Client: My target is a DUF2622 domain-containing protein from Erwiniaceae: MASFNISIELRGEDDAAADYRRLRSKMSEHGFRHSVSDKTGTHFRLPRDEYTWSGYATRHEVLDKVYLILVEFIPDPGVMVTEAAGRAWRGLKEIDLS

The starting design is an 87-residue minibinder: METRAELYRRLYRIFFRLWFVAIKILMRRAAETGDIAELIRNVQEMQRRQRRLYEEAFAGRIPDLEAAILDLLEAEFGGGEVERFLN

The two are predicted to dock like this:
Amino acid sequence: MASFNISIELRGEDDAAADYRRLRSKMSEHGFRHSVSDKTGTHFRLPRDEYTWSGYATRHEVLDKVYLILVEFIPDPGVMVTEAAGRAWRGLKEIDLS
Amino acid sequence: METRAELYRRLYRIFFRLWFVAIKILMRRAAETGDIAELIRNVQEMQRRQRRLYEEAFAGRIPDLEAAILDLLEAEFGGGEVERFLN
């Protein structure tokens, strides 16, 4: 079981906010989260271009999966995948995932 | 008179729409082989080829971007398959 951060840059049409809303929807459909949690189970929203995923895969397999999701609605996405040894954050908004 | 920003948006909408024709065809073909690495290479190559045509059209060196991309797609995939996904 490995944990990953996925950083995405969209180079779509004029409305970046709409593109990032659509991105969040598409990523959620495929099991990618736009949040992190602490050990008490509290959830925090990630920066606009960040996602997380955990599972049995290499970072290359995660990269390929994400890239293929994105090319179906953005012709020229940038994607970087990092295997996380750990995370630390400050200033992220607490969210309710219900 | 069309501004640079208006030209950019018009050409990008053509590029954007025709990109998904290529993606649908490539994904259909990859479903038959199961070869994801080949799919990724083909997507990236098509991206580079279509982006080059977009850039040439924006520079004024290609008068009809839609025709140029359709020619590329028909040469790569055949006209029948391209027409199937043009909707």
């Amino acid at each position: 079981m490995a944990s990953f951060n996925i950083s995405i840059e969209l180079r779509g049409e004029d409305d970046a906010a709409a593109d990032y809303r659509r991105l969040r929807s598409k990523m959620s459909e495929h099991g990618f989260r736009h949040s992190v949690s602490d050990k008490t189970g509290t959830h925090f929203r990630l920066p606009r271009d960040e996602y997380t995923w955990s599972g049995y895969a290499t970072r290359h397999e995660v990269l390929d999966k994400v890239y293929l999701i994105l090319v179906e609605f953005i012709p020229d996405p940038g994607v970087m995948v990092t295997e996380a040894a750990g995370r630390a954050w400050r200033g992220l908004k607490e969210i309710d995932l219900s | 008179m069309e501004t640079r920003a208006e030209l950019y948006r018009r050409l990008y909408r053509i590029f954007f729409r025709l990109w998904f024709v290529a993606i649908k065809i490539l994904m259909r073909r990859a479903a038959e082989t199961g070869d994801i690495a080949e799919l990724i290479r083909n997507v990236q190559e098509m991206q580079r080829r279509q982006r080059r045509l977009y850039e040439e059209a924006f520079a004024g060196r290609i008068p009809d971007l839609e025709a140029a991309i359709l020619d590329l797609l028909e040469a790569e995939f055949g006209g029948g398959e391209v027409e199937r996904f043009l909707n």

What does the site look like?

Consultant: A helical stretch of the target presents Asp64, Tyr67, Leu68, Val71, Glu72 and Phe73. Its loops add Arg11, Gly12, Glu13 and Asp14, along with Ile74, Pro75, Asp76 and Pro77. The site thus mixes hydrophobic and acidic side chains, and the binder meets it with helices 1 and 2. Every structure and every effect on binding here is a computational prediction, not a measurement.

Client: In the first round, does p.Phe20Ile do anything to binding at all?

Consultant: Not really; it is predicted to be neutral. In helix 1, the binder's Phe20 rests against target Glu72 and Phe73, whereas isoleucine only grazes Glu72. Binder Arg9 also loses its salt bridge to target Asp14. The ring seems dispensable, but the starting design remains the running best.

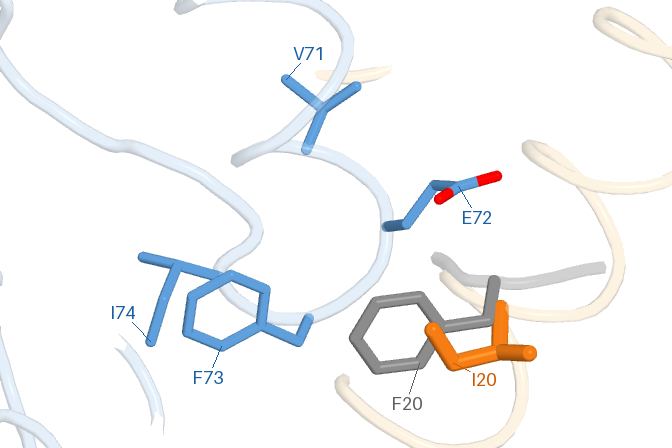
The p.Phe20Ile site, with the old side chain in gray, the new one in orange, and target Val71, Glu72, Phe73 and Ile74 in blue. Dashes in these pictures mark polar contacts in a single prediction; the text counts only contacts that most of the models share.

Client: Does p.Phe16Arg bring about stronger binding than that of the running best?

Consultant: Yes, much stronger binding is predicted, and this becomes the running best. In helix 1, Phe16 lies against target Phe73 and Pro75. Arginine keeps the Pro75 contact and hydrogen-bonds to the Phe73 backbone, while binder Phe15, Phe20 and Ile23 gain packing. A long, positive hydrogen-bond donor probably suits this acidic site, despite the like charge of target Arg22 nearby.

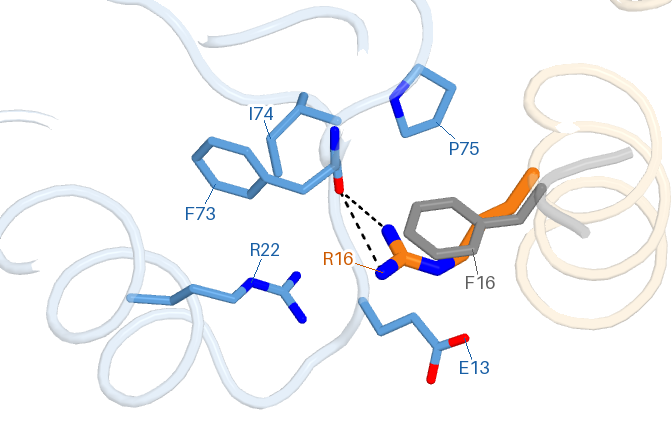
The p.Phe16Arg site with target Glu13, Arg22, Phe73, Ile74 and Pro75.

Client: Is the interaction likely to be reinforced by p.Ile23Tyr?

Consultant: No, it is predicted to be badly undermined. Ile23, in helix 1, sits against target Val71 and Glu72. With tyrosine, the binder cannot be placed reliably, so there are no new contacts to interpret. The large ring may simply not fit.

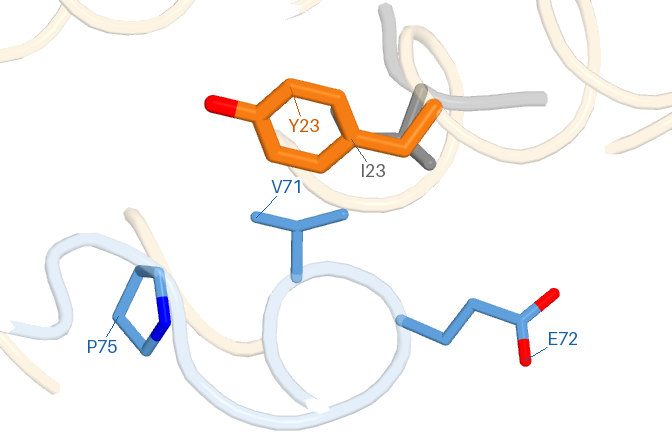
The p.Ile23Tyr site with target Val71, Glu72 and Pro75.

Client: Would the p.Phe15Tyr variant be preferred over the running best?

Consultant: No, neither is expected to bind better, so Phe15 stays. This helix 1 residue touches target Pro75 and Asp76, and tyrosine retains only Pro75. A little packing is lost elsewhere too. An aromatic ring against the proline may be what matters.

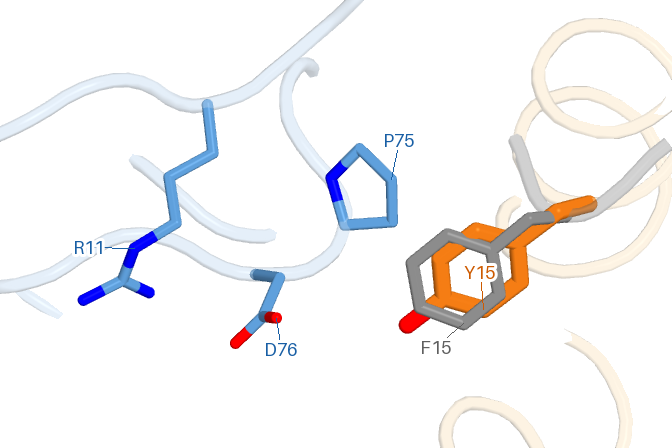
The p.Phe15Tyr site with target Arg11, Pro75 and Asp76.

Client: Does p.Arg16Ile make any difference to binding?

Consultant: Yes, it greatly weakens predicted binding. Isoleucine still meets target Pro75, but its side chain cannot hydrogen-bond to the target's Phe73 backbone. Binder Tyr12 also loses its hold on target Arg11 and Pro75. Hydrophobic contact alone appears insufficient at position 16.

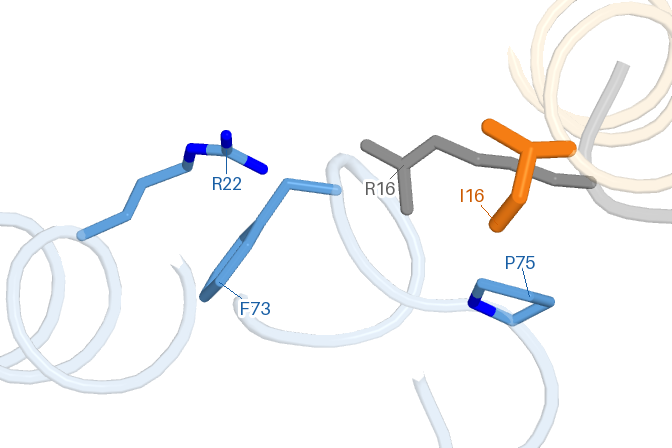
The p.Arg16Ile site with target Arg22, Phe73 and Pro75.

Client: Does stronger binding result from p.Trp19Tyr?

Consultant: No, modelled binding weakens. Trp19, in helix 1, spans target Val71 and Pro75 and hydrogen-bonds to the Val71 backbone. Tyrosine bonds to the Pro75 backbone instead and lets go of Val71, while binder Tyr12 again loses contacts. Tryptophan's larger ring system probably bridges the target's helix and loop better.

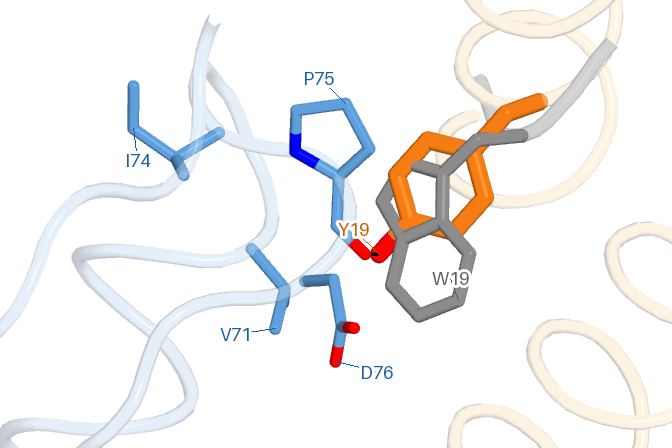
The p.Trp19Tyr site with target Val71, Ile74, Pro75 and Asp76.

Client: Is p.Arg16Trp likely to reinforce the interaction?

Consultant: No, it is expected to undermine it severely. Arginine's contacts with target Phe73 and Pro75 give way to a complex too uncertain to read. Losing the charge, adding rigid bulk, or both could be responsible.

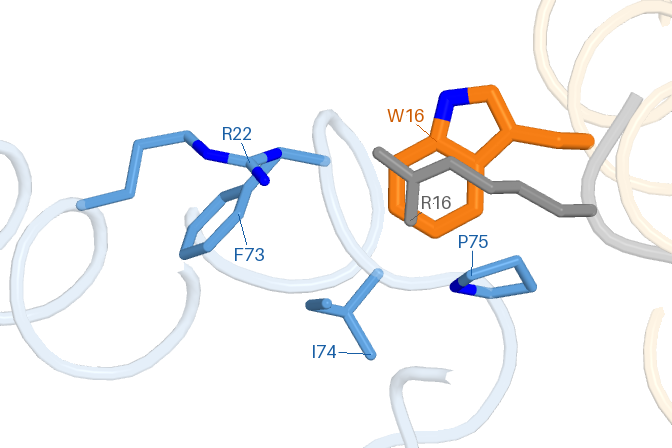
The p.Arg16Trp site with target Arg22, Phe73, Ile74 and Pro75.

Client: Would p.Phe58Lys be preferred for engaging the target?

Consultant: Yes, it is predicted to bind better, and it joins Arg16 in the running best. Phe58, in helix 2, has no consistent partner on the target, whereas lysine forms a salt bridge with target Glu13. Binder Tyr12 meanwhile trades its contacts with target Arg11 for packing against Asp14. The gain plausibly comes from pairing a previously unengaged position with the acidic loop.

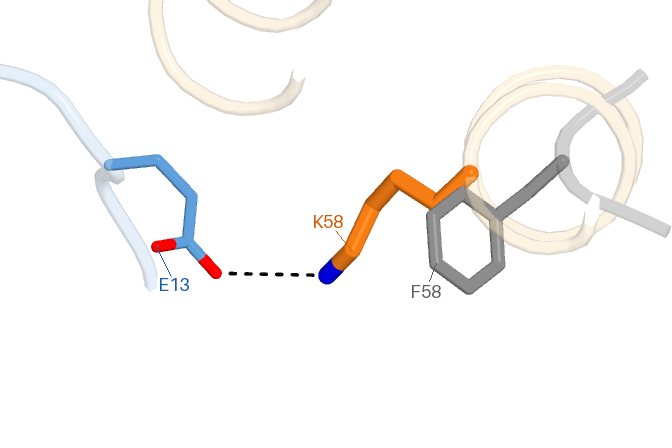
The p.Phe58Lys site with target Glu13.

Client: Does p.Tyr8Arg affect binding at all?

Consultant: Yes, it strengthens computed binding and is carried forward with Arg16 and Lys58. Tyr8, in helix 1, only brushes target Glu13, while arginine makes a salt bridge to it. That pairing seems to outweigh two losses: binder Arg9's packing against target Asp14, and a salt bridge from binder Arg16 to target Asp19.

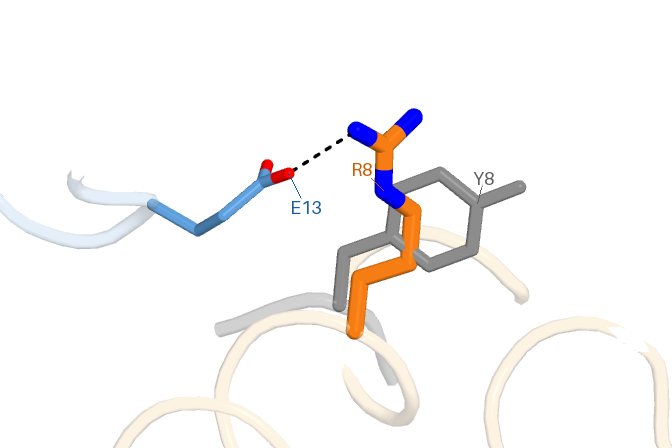
The p.Tyr8Arg site with target Glu13.

Client: Does p.Arg9Asp give stronger binding than this running best?

Consultant: No, predicted binding falls sharply. Arg9, in helix 1, only skims target Glu13 and Asp14, and aspartate makes no lasting contact. Binder Arg13 loses its salt bridge to target Asp14, and binder Tyr12 and Phe15 leave target Pro75. I suspect repulsion from the acidic loop, since charges act without touching.

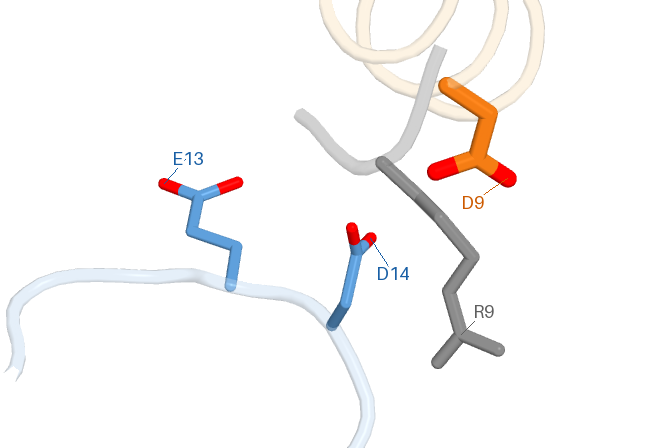
The p.Arg9Asp site with target Glu13 and Asp14.

Client: Is the interaction likely to be strengthened by p.Trp19Phe?

Consultant: No, the prediction is a weaker one. Phenylalanine keeps target Pro75 but loses both the packing and the backbone hydrogen bond at target Val71. Both smaller aromatics give up Val71, which suggests that tryptophan's reach and its ring NH are useful together.

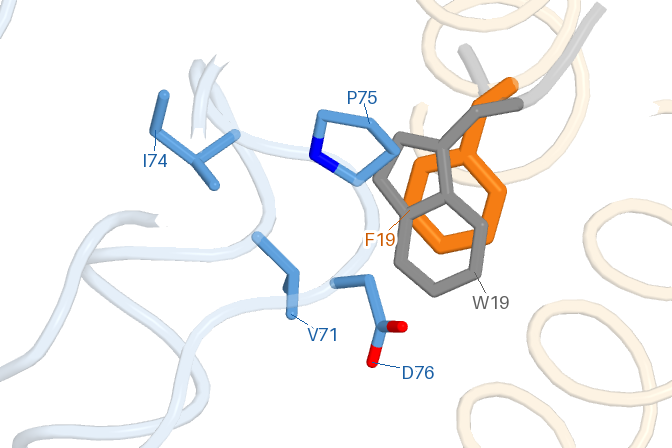
The p.Trp19Phe site with target Val71, Ile74, Pro75 and Asp76.

Client: Would you choose p.Phe15Glu over the running best?

Consultant: No, the running best is expected to bind better. Glutamate still touches target Pro75 and gains a salt bridge to target Arg11, but loses the contact with target Asp76. The new pair apparently cannot make up for removing the ring and putting a negative charge near an aspartate.

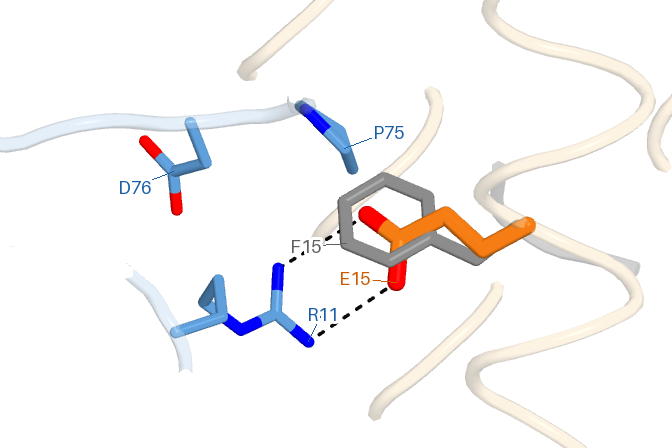
The p.Phe15Glu site with target Arg11, Pro75 and Asp76.

Client: Does p.Arg51Met do anything to binding?

Consultant: Yes, it is predicted to weaken it. Arg51, in helix 2, lies against target Asp76 and forms a salt bridge with it, although target Arg11 is close. Methionine preserves only the packing. The attraction to Asp76 seems worth more than relief from the neighboring positive charge.

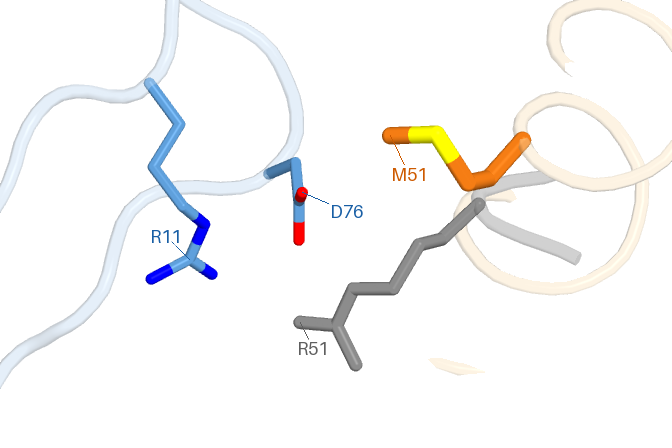
The p.Arg51Met site with target Arg11 and Asp76.

Client: Does p.Phe20Trp lead to tighter binding?

Consultant: No, modelled binding is weaker. Binder Phe20 now contacts target Glu72, Phe73 and Ile74, whereas tryptophan scarcely reaches Glu72, though binder Lys24 gains a salt bridge there. Isoleucine sheds similar contacts without penalty in the first round, so the extra bulk may be the problem, although the surrounding design differs.

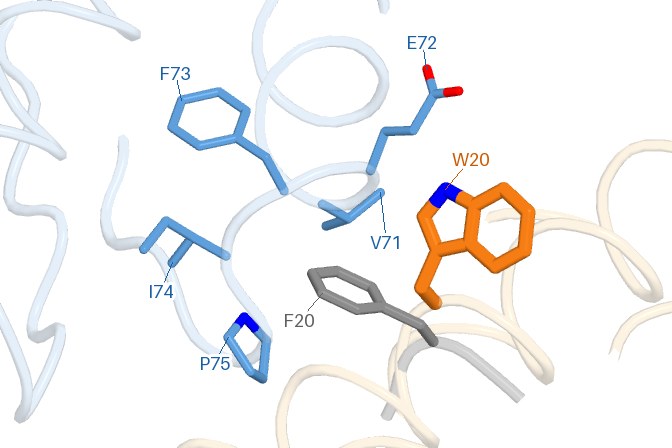
The p.Phe20Trp site with target Val71, Glu72, Phe73, Ile74 and Pro75.

Client: Is p.Arg13Val likely to firm up the interaction?

Consultant: No, it is expected to loosen it. The binder's Arg13, in helix 1, forms a salt bridge with target Asp14, while valine finds no regular partner. Other contacts are unchanged, so the missing charge pair is the simplest explanation.

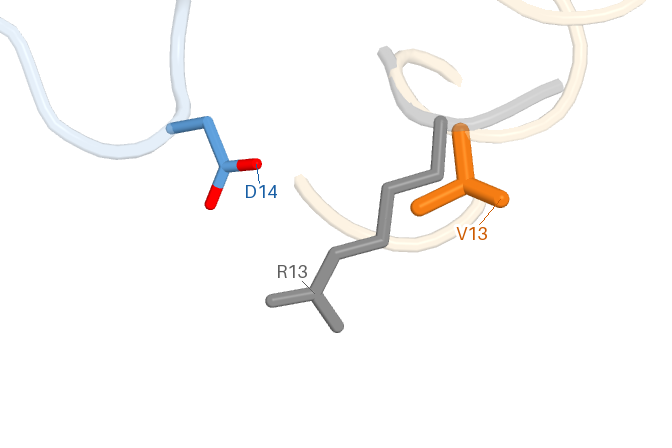
The p.Arg13Val site with target Asp14.

Client: Would the p.Tyr12His variant be favored over the running best?

Consultant: No, the running best is predicted to bind far better. Tyr12, in helix 1, lies across both target loops, touching Gly12, Glu13, Asp14 and Pro75. Histidine keeps only Asp14, adding a hydrogen bond to it, and binder Arg13 and Phe15 lose their contacts. The larger ring may help seat this whole stretch of helix.

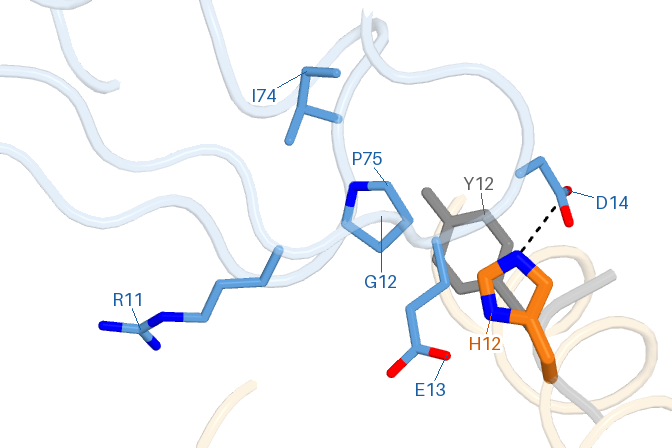
The p.Tyr12His site with target Arg11, Gly12, Glu13, Asp14 and Pro75.

Client: Does p.Ile40Asn have any effect on binding?

Consultant: Yes, computed binding is much weaker. Ile40, in helix 2, rests on Asp64 and Leu68 of the target's helix. The asparagine variant has no trustworthy bound arrangement, so I can only infer that a polar amide is a poor partner for the leucine.

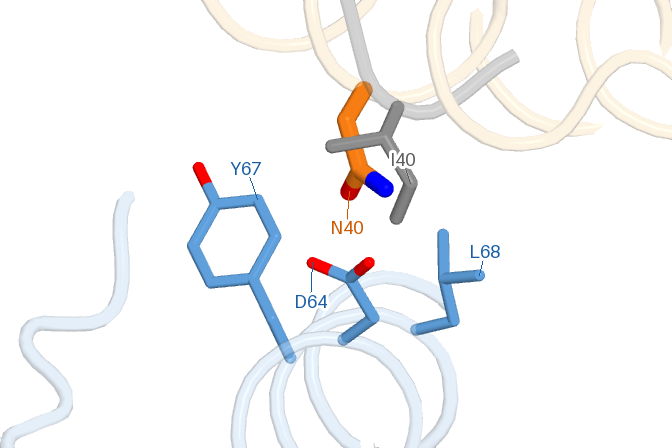
The p.Ile40Asn site with target Asp64, Tyr67 and Leu68.

Client: With Arg8 and Lys58 now in the binder, does p.Arg16Trp bring about stronger binding?

Consultant: No, predicted binding again drops steeply. Here binder Arg16 touches target Pro75 and forms a salt bridge with target Asp14. This time tryptophan settles against target Phe73, Ile74 and Pro75, but the salt bridge is gone. As with phenylalanine and isoleucine, packing seems unable to replace arginine's polar interactions.

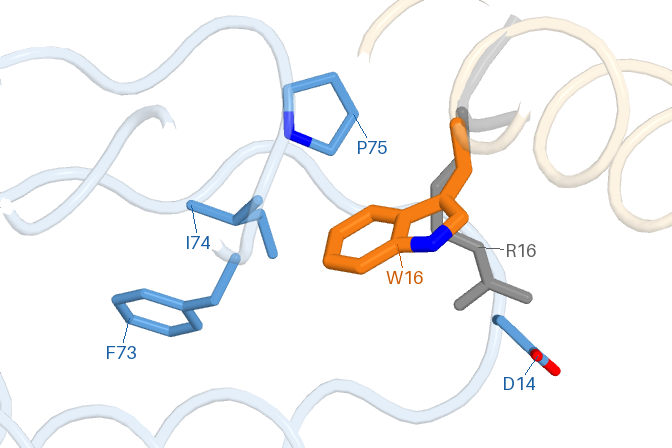
The p.Arg16Trp site with target Asp14, Phe73, Ile74 and Pro75.

Client: Is the interaction likely to be reinforced by p.Ile23Val?

Consultant: No, it is predicted to suffer. Valine touches target Val71 and Glu72 just as isoleucine does, so the local contacts do not explain the result. Elsewhere, binder Gln47 loses its hydrogen bond and packing with target Tyr67, which hints that the shorter side chain changes how the helices sit.

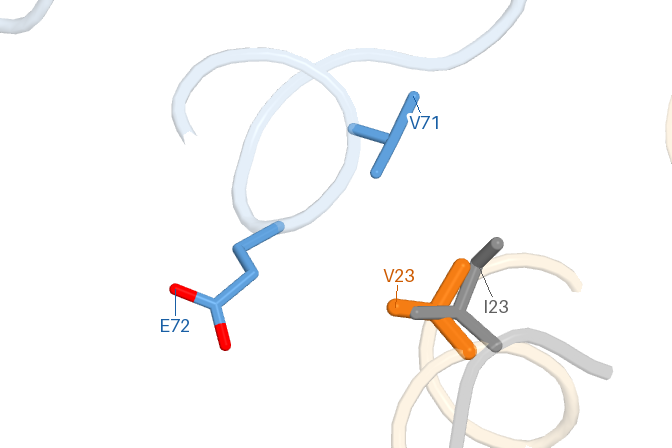
The p.Ile23Val site with target Val71 and Glu72.

Client: Which design comes out best overall?

Consultant: The one carrying p.Tyr8Arg, p.Phe16Arg and p.Phe58Lys. It is predicted to bind far better than the start, and its interface is modelled with confidence. Its sequence is: METRAELRRRLYRIFRRLWFVAIKILMRRAAETGDIAELIRNVQEMQRRQRRLYEEAKAGRIPDLEAAILDLLEAEFGGGEVERFLN

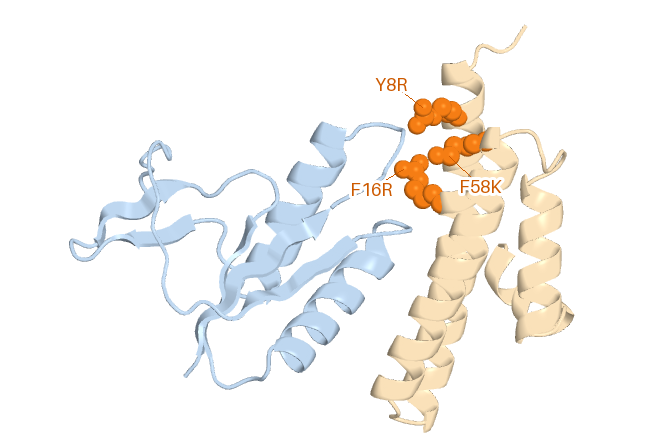
The whole final complex, with the target in pale blue, the binder in pale orange, and side chains that differ from the start as orange spheres.

Client: So what does this target want from a binder?

Consultant: The predictions favor positive side chains around a closely fitted hydrophobic center. Arginine at binder position 16 brings the largest gain, combining polar interactions with packing against target Pro75. Binder Arg8 and Lys58 pair with target Glu13, binder Arg13 with target Asp14, and binder Arg51 with target Asp76.

In the center, they favor binder Tyr12 across both loops, phenylalanine or tyrosine at position 15, and Trp19 reaching the backbone of target Val71. Binder position 20 accepts phenylalanine or isoleucine, while positions 23 and 40 do best with isoleucine among the residues compared.

They disfavor acidic residues at binder positions 9 and 15, uncharged replacements at 13, 16 and 51, smaller rings at 12 and 19, extra bulk at 20, a change of size at 23, and a polar amide at 40. A new hydrogen bond or salt bridge is worth having mainly where the important packing survives.